The surface that the binder covered on its target, a BD-FAE-like domain-containing protein, was built from loops and helices. The loops offered aromatic side chains, a methionine and several glycines, while the helices mixed leucines with polar residues. All structures and outcomes described here were computed, and none came from a binding measurement.

Target sequence: MPEINVKTFKSNPSLSGMAKLVPDVVFSKVSGVELKMQIIVPWVNEQTYETNTKKWPLIVFLQGSAWTFPDVYYQLPQLATIARKGYVVATITHRNFMEGHPAPAFLQDAKTAIRFLRKNAEEYHIDPERVCFWGTSSGGNTALLVALTGDDPKYKTDEYREFSDSVSVAVDCFGPTNLVGLFEKVKDTLDPALINGLVGGNVTKHMDLLKEISPLLILENNRNYPPILLVHGDADAVVPYSESENMYNALIENGYDAELIRVENASHEGSFWSCELIDEIMDFIKRKL

Starting minibinder, 94 residues: GLTLKEIAERVEDRKLERYELVDTGFAIPLVIHDEETDTLYFLMGSYPDGEDAEPSAPTGFFLAIVTDGEIEIEELTQAEAIALHKKHARHDTL

## Variant 1: A81F

The substitution A81F, in the binder's second helix, left predicted binding about the same. Ala81 had only grazed the target's Met98, whereas phenylalanine packed against it. Elsewhere, binder Ala8 and Pro29 gained contacts with target Leu190 and Met98, respectively, but binder Phe61 left Met98 and His85 lost its hydrogen bond to target Thr68. Gains and losses may have cancelled, and alanine stayed.

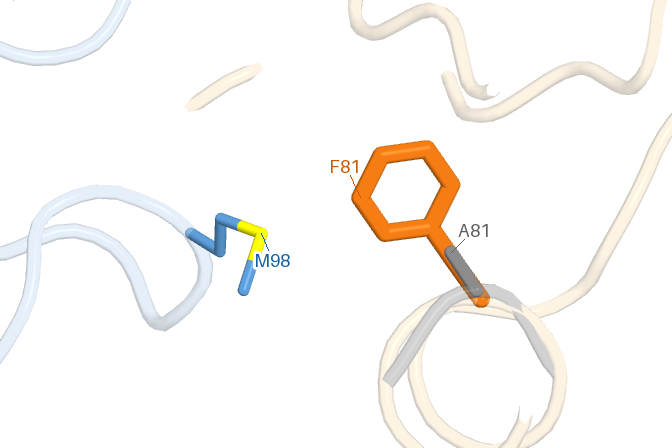
A81F beside target Met98, with the old side chain gray, the new one orange and target residues blue. These views use one predicted model apiece and draw its polar contacts as dashes; the description keeps to bonds found in a majority of the models.

## Variant 2: E12N

Predicted affinity rose with E12N, in the first helix. Neither glutamate nor asparagine touched the target steadily, so the contacts did not explain the benefit of removing this negative charge. The variant became the best design so far.

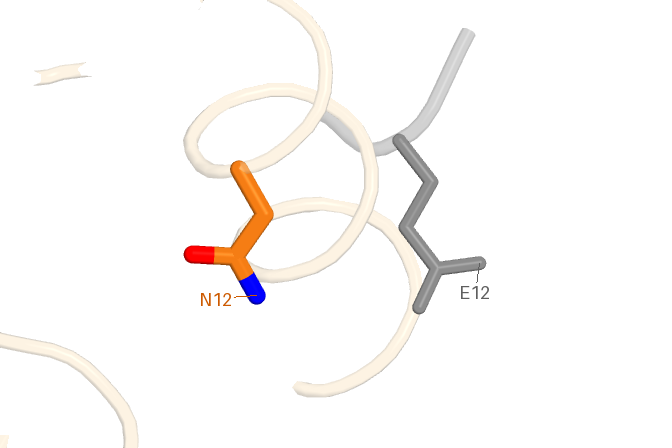
E12N, with the old binder laid onto the new pose and no target residue near enough to draw.

## Variant 3: K15R

K15R had a neutral predicted effect and was not kept. Both positively charged side chains, on the first helix, lacked a steady target partner. A hydrogen bond from the backbone of binder Gly50 to target Lys205 disappeared at no evident cost.

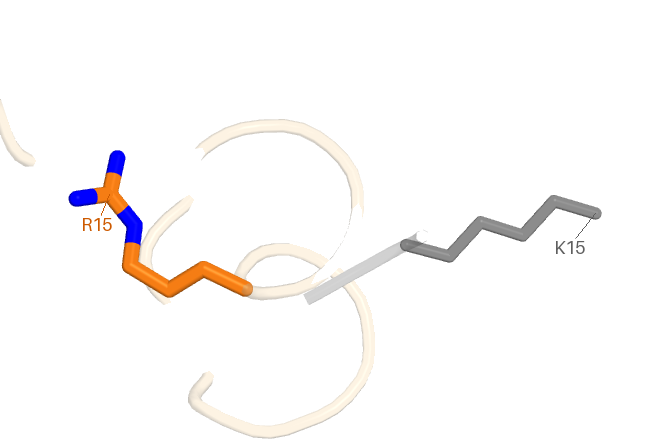
K15R, with the old binder overlaid on the new pose and no target residue within drawing range.

## Variant 4: P55I

With P55I, predicted binding was far weaker, and proline was retained. Pro55, in a binder loop, had rested against the target's helical residues His206 and Leu209. The variant could not be placed reliably on the target, leaving its contacts unknown. Proline's ring restricts the backbone, so it may have held a loop shape that isoleucine could not maintain.

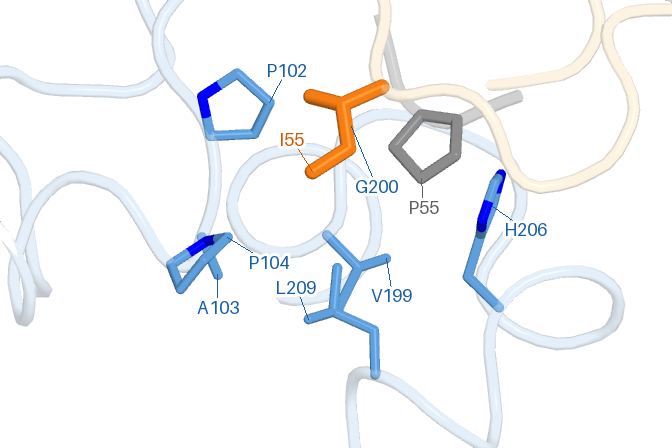
P55I, with target residues including Pro102, Val199, Gly200, His206 and Leu209.

## Variant 5: G25I

The predicted effect of G25I, in the first strand, was positive. Glycine had offered a backbone hydrogen bond to target Asn196; isoleucine instead lay against Asn196, Gly201 and Asn202. Even polar residues and bare backbone present surfaces that a hydrocarbon side chain can cover. That added packing probably outweighed the contacts lost between binder Pro55 and target Leu209, and between binder Ile82 and target Met98. Ile25 was carried forward with Asn12.

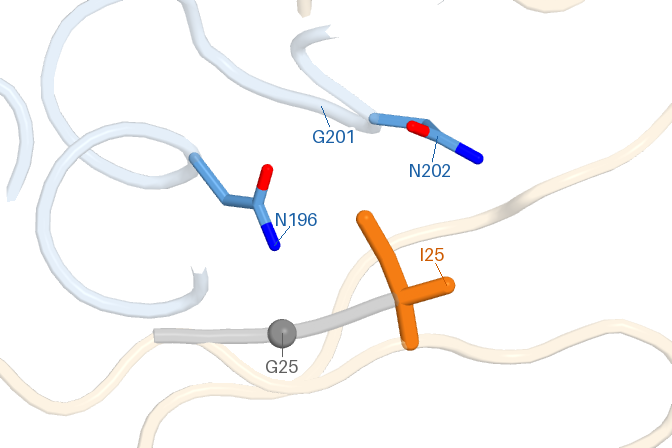
G25I with target Asn196, Gly201 and Asn202.

## Variant 6: Y47F

Predicted affinity held steady with Y47F, in the third strand. Phenylalanine covered the target's Gly197, Gly200 and Gly201 just as tyrosine had. Glycines leave their backbone accessible to a flat ring, which suggested that the ring mattered more than its hydroxyl. Tyrosine remained.

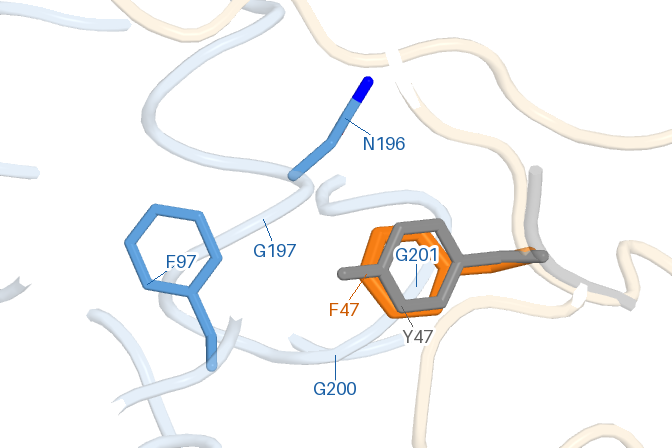
Y47F with target Phe97, Asn196, Gly197, Gly200 and Gly201.

## Variant 7: H85Y

H85Y, in the second helix, made predicted binding stronger. Like histidine, tyrosine hydrogen-bonded to target Thr68 and nestled against Thr68, Phe69 and Met98. The partners were unchanged, so any explanation was tentative: the larger ring may have fitted this mostly nonpolar patch more closely while still supplying a polar group. Tyr85 joined the best design so far.

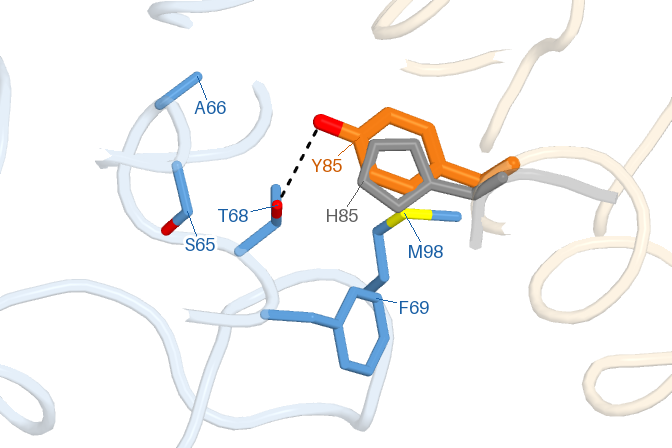
H85Y with target Ser65, Ala66, Thr68, Phe69 and Met98.

## Variant 8: Y47F alongside Tyr85

Repeated in the design carrying Tyr85, Y47F again made little predicted difference and was set aside. The ring kept its glycine contacts and also reached target Phe97, as did binder Ala27 and Pro58. Binder Ile82 traded target Glu99 for Met98. A wider set of contacts thus brought no clear advantage.

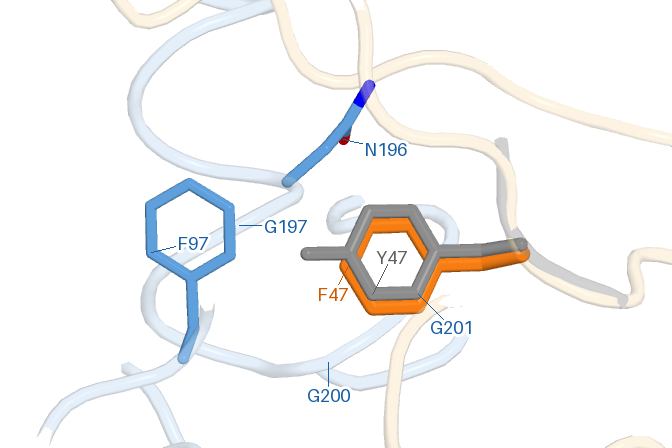
Y47F in the Tyr85 design, with target Phe97, Asn196, Gly197, Gly200 and Gly201.

## Variant 9: P55V

Predicted affinity fell sharply with P55V, which was discarded. Valine lost proline's contact with target His206 and only brushed Gly200, and the binder shifted. Its first strand rearranged around target Asn196: Thr24 gained packing and Ile25 a backbone hydrogen bond, while Phe26 lost its backbone hydrogen bond and Ala27 its packing. Ile25 also left target Asn202, and Phe26 met target Phe97. Together with P55I, this suggested that proline helped to position the interface well beyond its own contact.

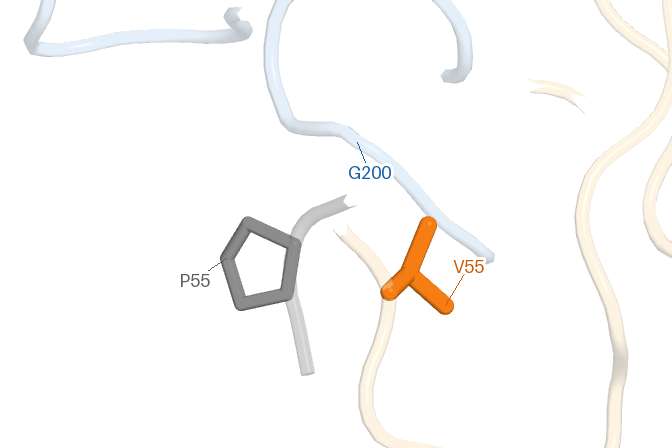
P55V near target Gly200, with the old binder laid onto the new pose.

## Variant 10: L16I

L16I did not appreciably alter predicted binding, and leucine stayed. Neither isomer made lasting contact with the target from this first-helix position, so moving the side chain's branch point apparently mattered little.

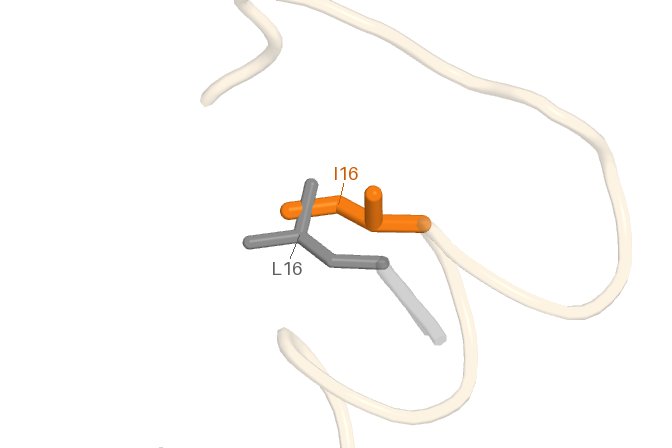
L16I, with no target residue close enough to show.

## Variant 11: A27Y

A27Y, in the first strand, had a negative predicted effect. Alanine had touched target Asn196, and tyrosine additionally reached Phe97, Met98 and Gly197. However, the adjacent binder residue Ile28 lost its hydrogen bond, backbone to backbone, with target Ala193, and binder Pro29 came away from Met98. The bulky ring may have won its contacts by displacing its neighbours. Alanine was kept.

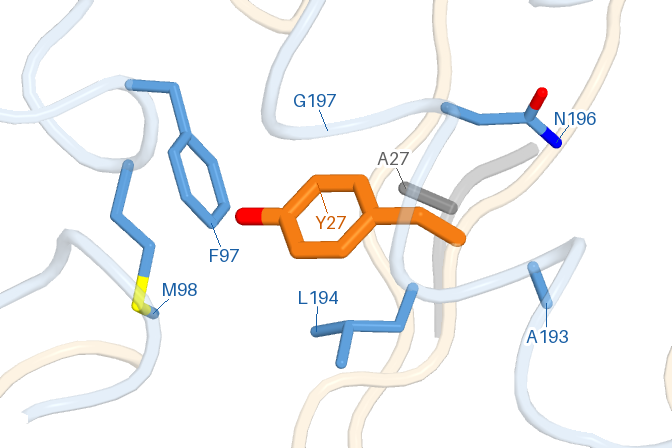
A27Y with target Phe97, Met98, Ala193, Leu194, Asn196 and Gly197.

## Variant 12: A81M

Predicted binding was weaker with A81M, which was dropped. Despite its length, methionine only skimmed target Met98, as alanine had. Size alone was an unlikely cause, since phenylalanine had been tolerated in the starting design, and the contacts left the decline unexplained.

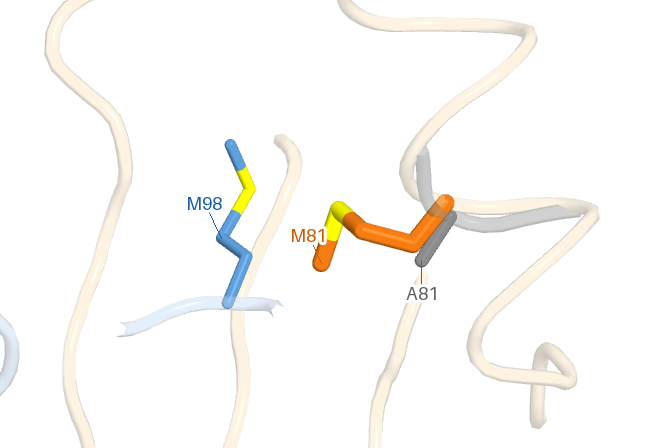
A81M beside target Met98.

## Variant 13: L84I

With L84I, predicted affinity stayed level with that of the best design so far. Although next to Tyr85 in the second helix, neither side chain engaged the target consistently; consecutive helical residues point in different directions. Leucine was retained.

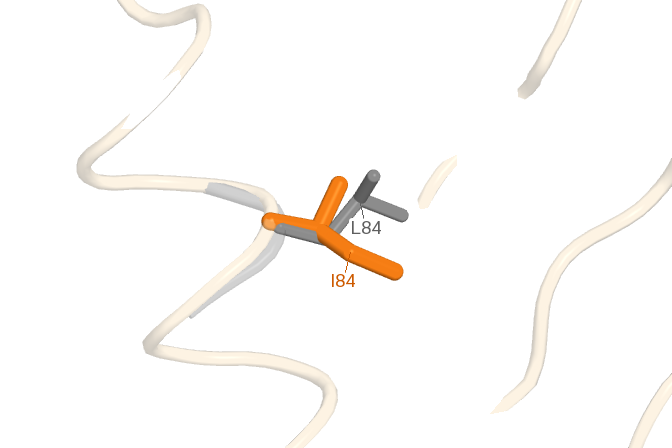
L84I, with no target residue near enough to appear.

## Variant 14: G50T

The loop substitution G50T was neutral for predicted binding and was not adopted. Threonine, like glycine, made only glancing contact with target Lys205. This position apparently did not depend on glycine's unusual backbone freedom.

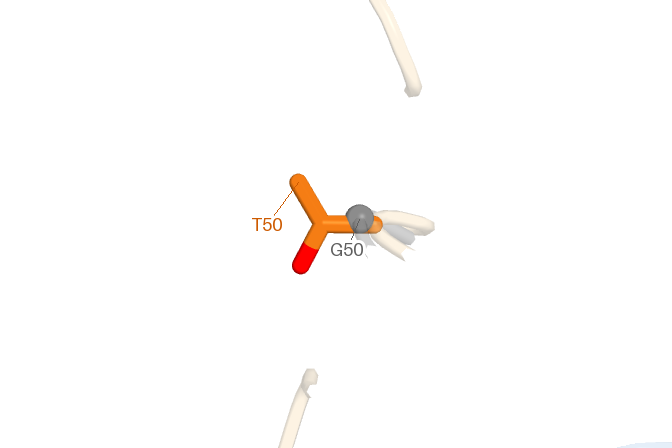
G50T, with no target residue within drawing range.

## Variant 15: P29M

P29M left predicted affinity essentially unchanged, so proline stayed. Both residues packed from a binder loop against target Phe97 and Met98. Either nonpolar side chain seemed to suit this hydrophobic pair, with no evident need for proline's rigidity.

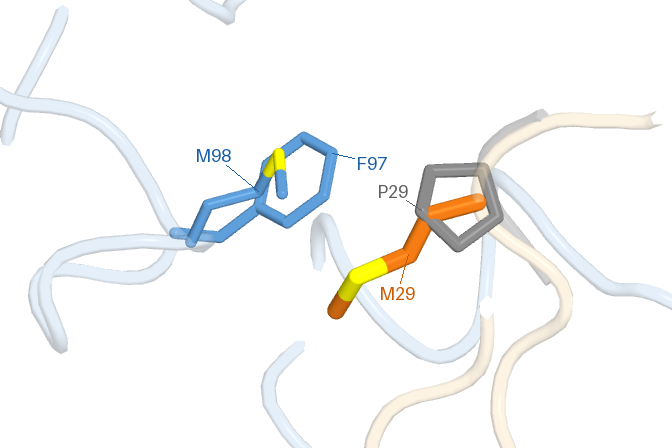
P29M with target Phe97 and Met98.

## Variant 16: D92N

Predicted affinity fell with D92N, in the loop near the binder's C terminus. Aspartate had lightly touched target Val238, His268 and Glu269. Asparagine held no steady contact, and binder His91 lost its packing against target Asp71. Because aspartate and asparagine are similar in shape, the carboxylate's charge or hydrogen bonding may have helped to place the tail. Asp92 remained.

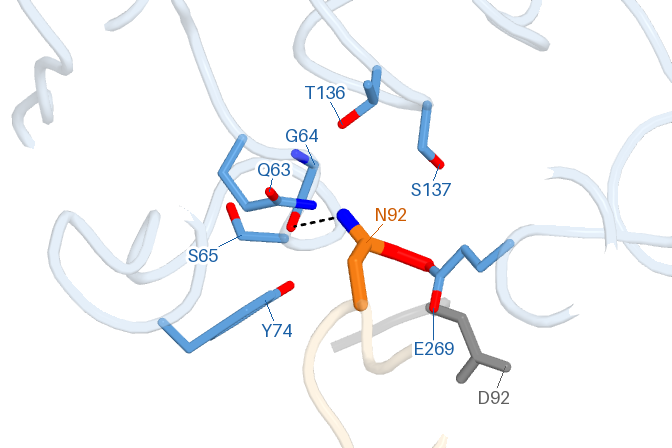
D92N with target residues including Gln63, Tyr74, Ser137 and Glu269.

## Variant 17: L4Q

The predicted effect of L4Q, in the first helix, was negligible. Glutamine leaned on target Leu190 as leucine had, perhaps using the nonpolar stem of its side chain. The substitution was not carried forward.

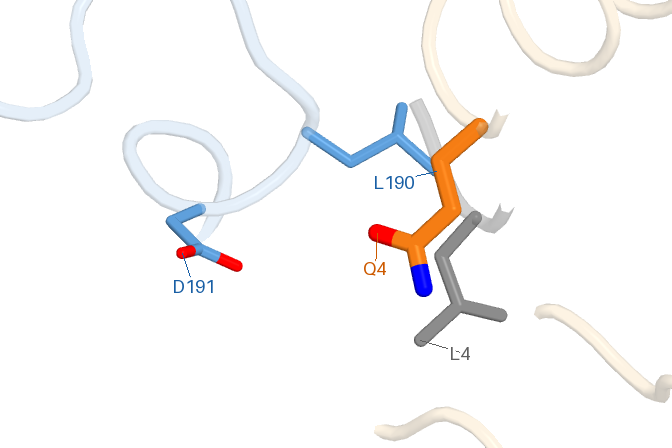
L4Q with target Leu190 and Asp191.

## The resulting design and the target's preferences

The best design overall combined E12N, G25I and H85Y. Its predicted binding was far stronger than that of the starting design, and its interface was modelled with confidence.

Final sequence: GLTLKEIAERVNDRKLERYELVDTIFAIPLVIHDEETDTLYFLMGSYPDGEDAEPSAPTGFFLAIVTDGEIEIEELTQAEAIALYKKHARHDTL

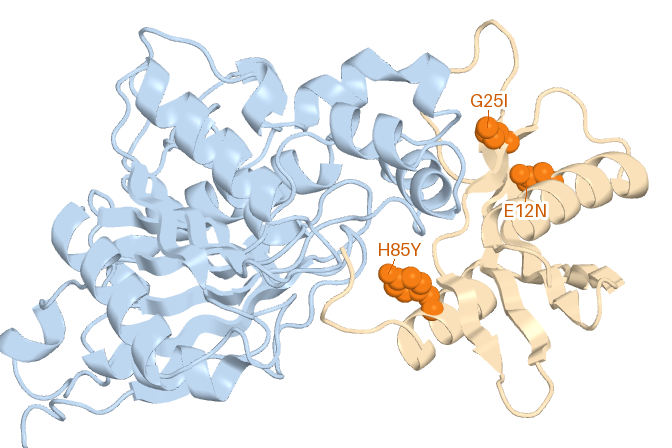
The whole final complex, with the target pale blue, the binder pale orange and the side chains changed by E12N, G25I and H85Y as orange spheres.

The predictions favored aromatic and nonpolar cover for the target's loops. Binder Tyr85 combined packing on Phe69 and Met98 with a hydrogen bond to Thr68, while proline or methionine at position 29 suited target Phe97 and Met98. Around the target's glycine-rich stretch, the preferred binder residues were tyrosine or phenylalanine at 47 and isoleucine rather than glycine at 25. Backbone hydrogen bonds from binder Phe26, Ile28 and Ser56 to target Asn196, Ala193 and Gly200, respectively, accompanied this packing, and binder Lys5 and Asp49 formed salt bridges with target Asp188 and Lys205.

The predictions also favored asparagine at binder position 12, for no visible reason, along with keeping the small Ala27, the charged Asp92 and, above all, Pro55 against target His206. They argued against tyrosine at 27, methionine at 81 and asparagine at 92, and most strongly against branched isoleucine or valine at 55.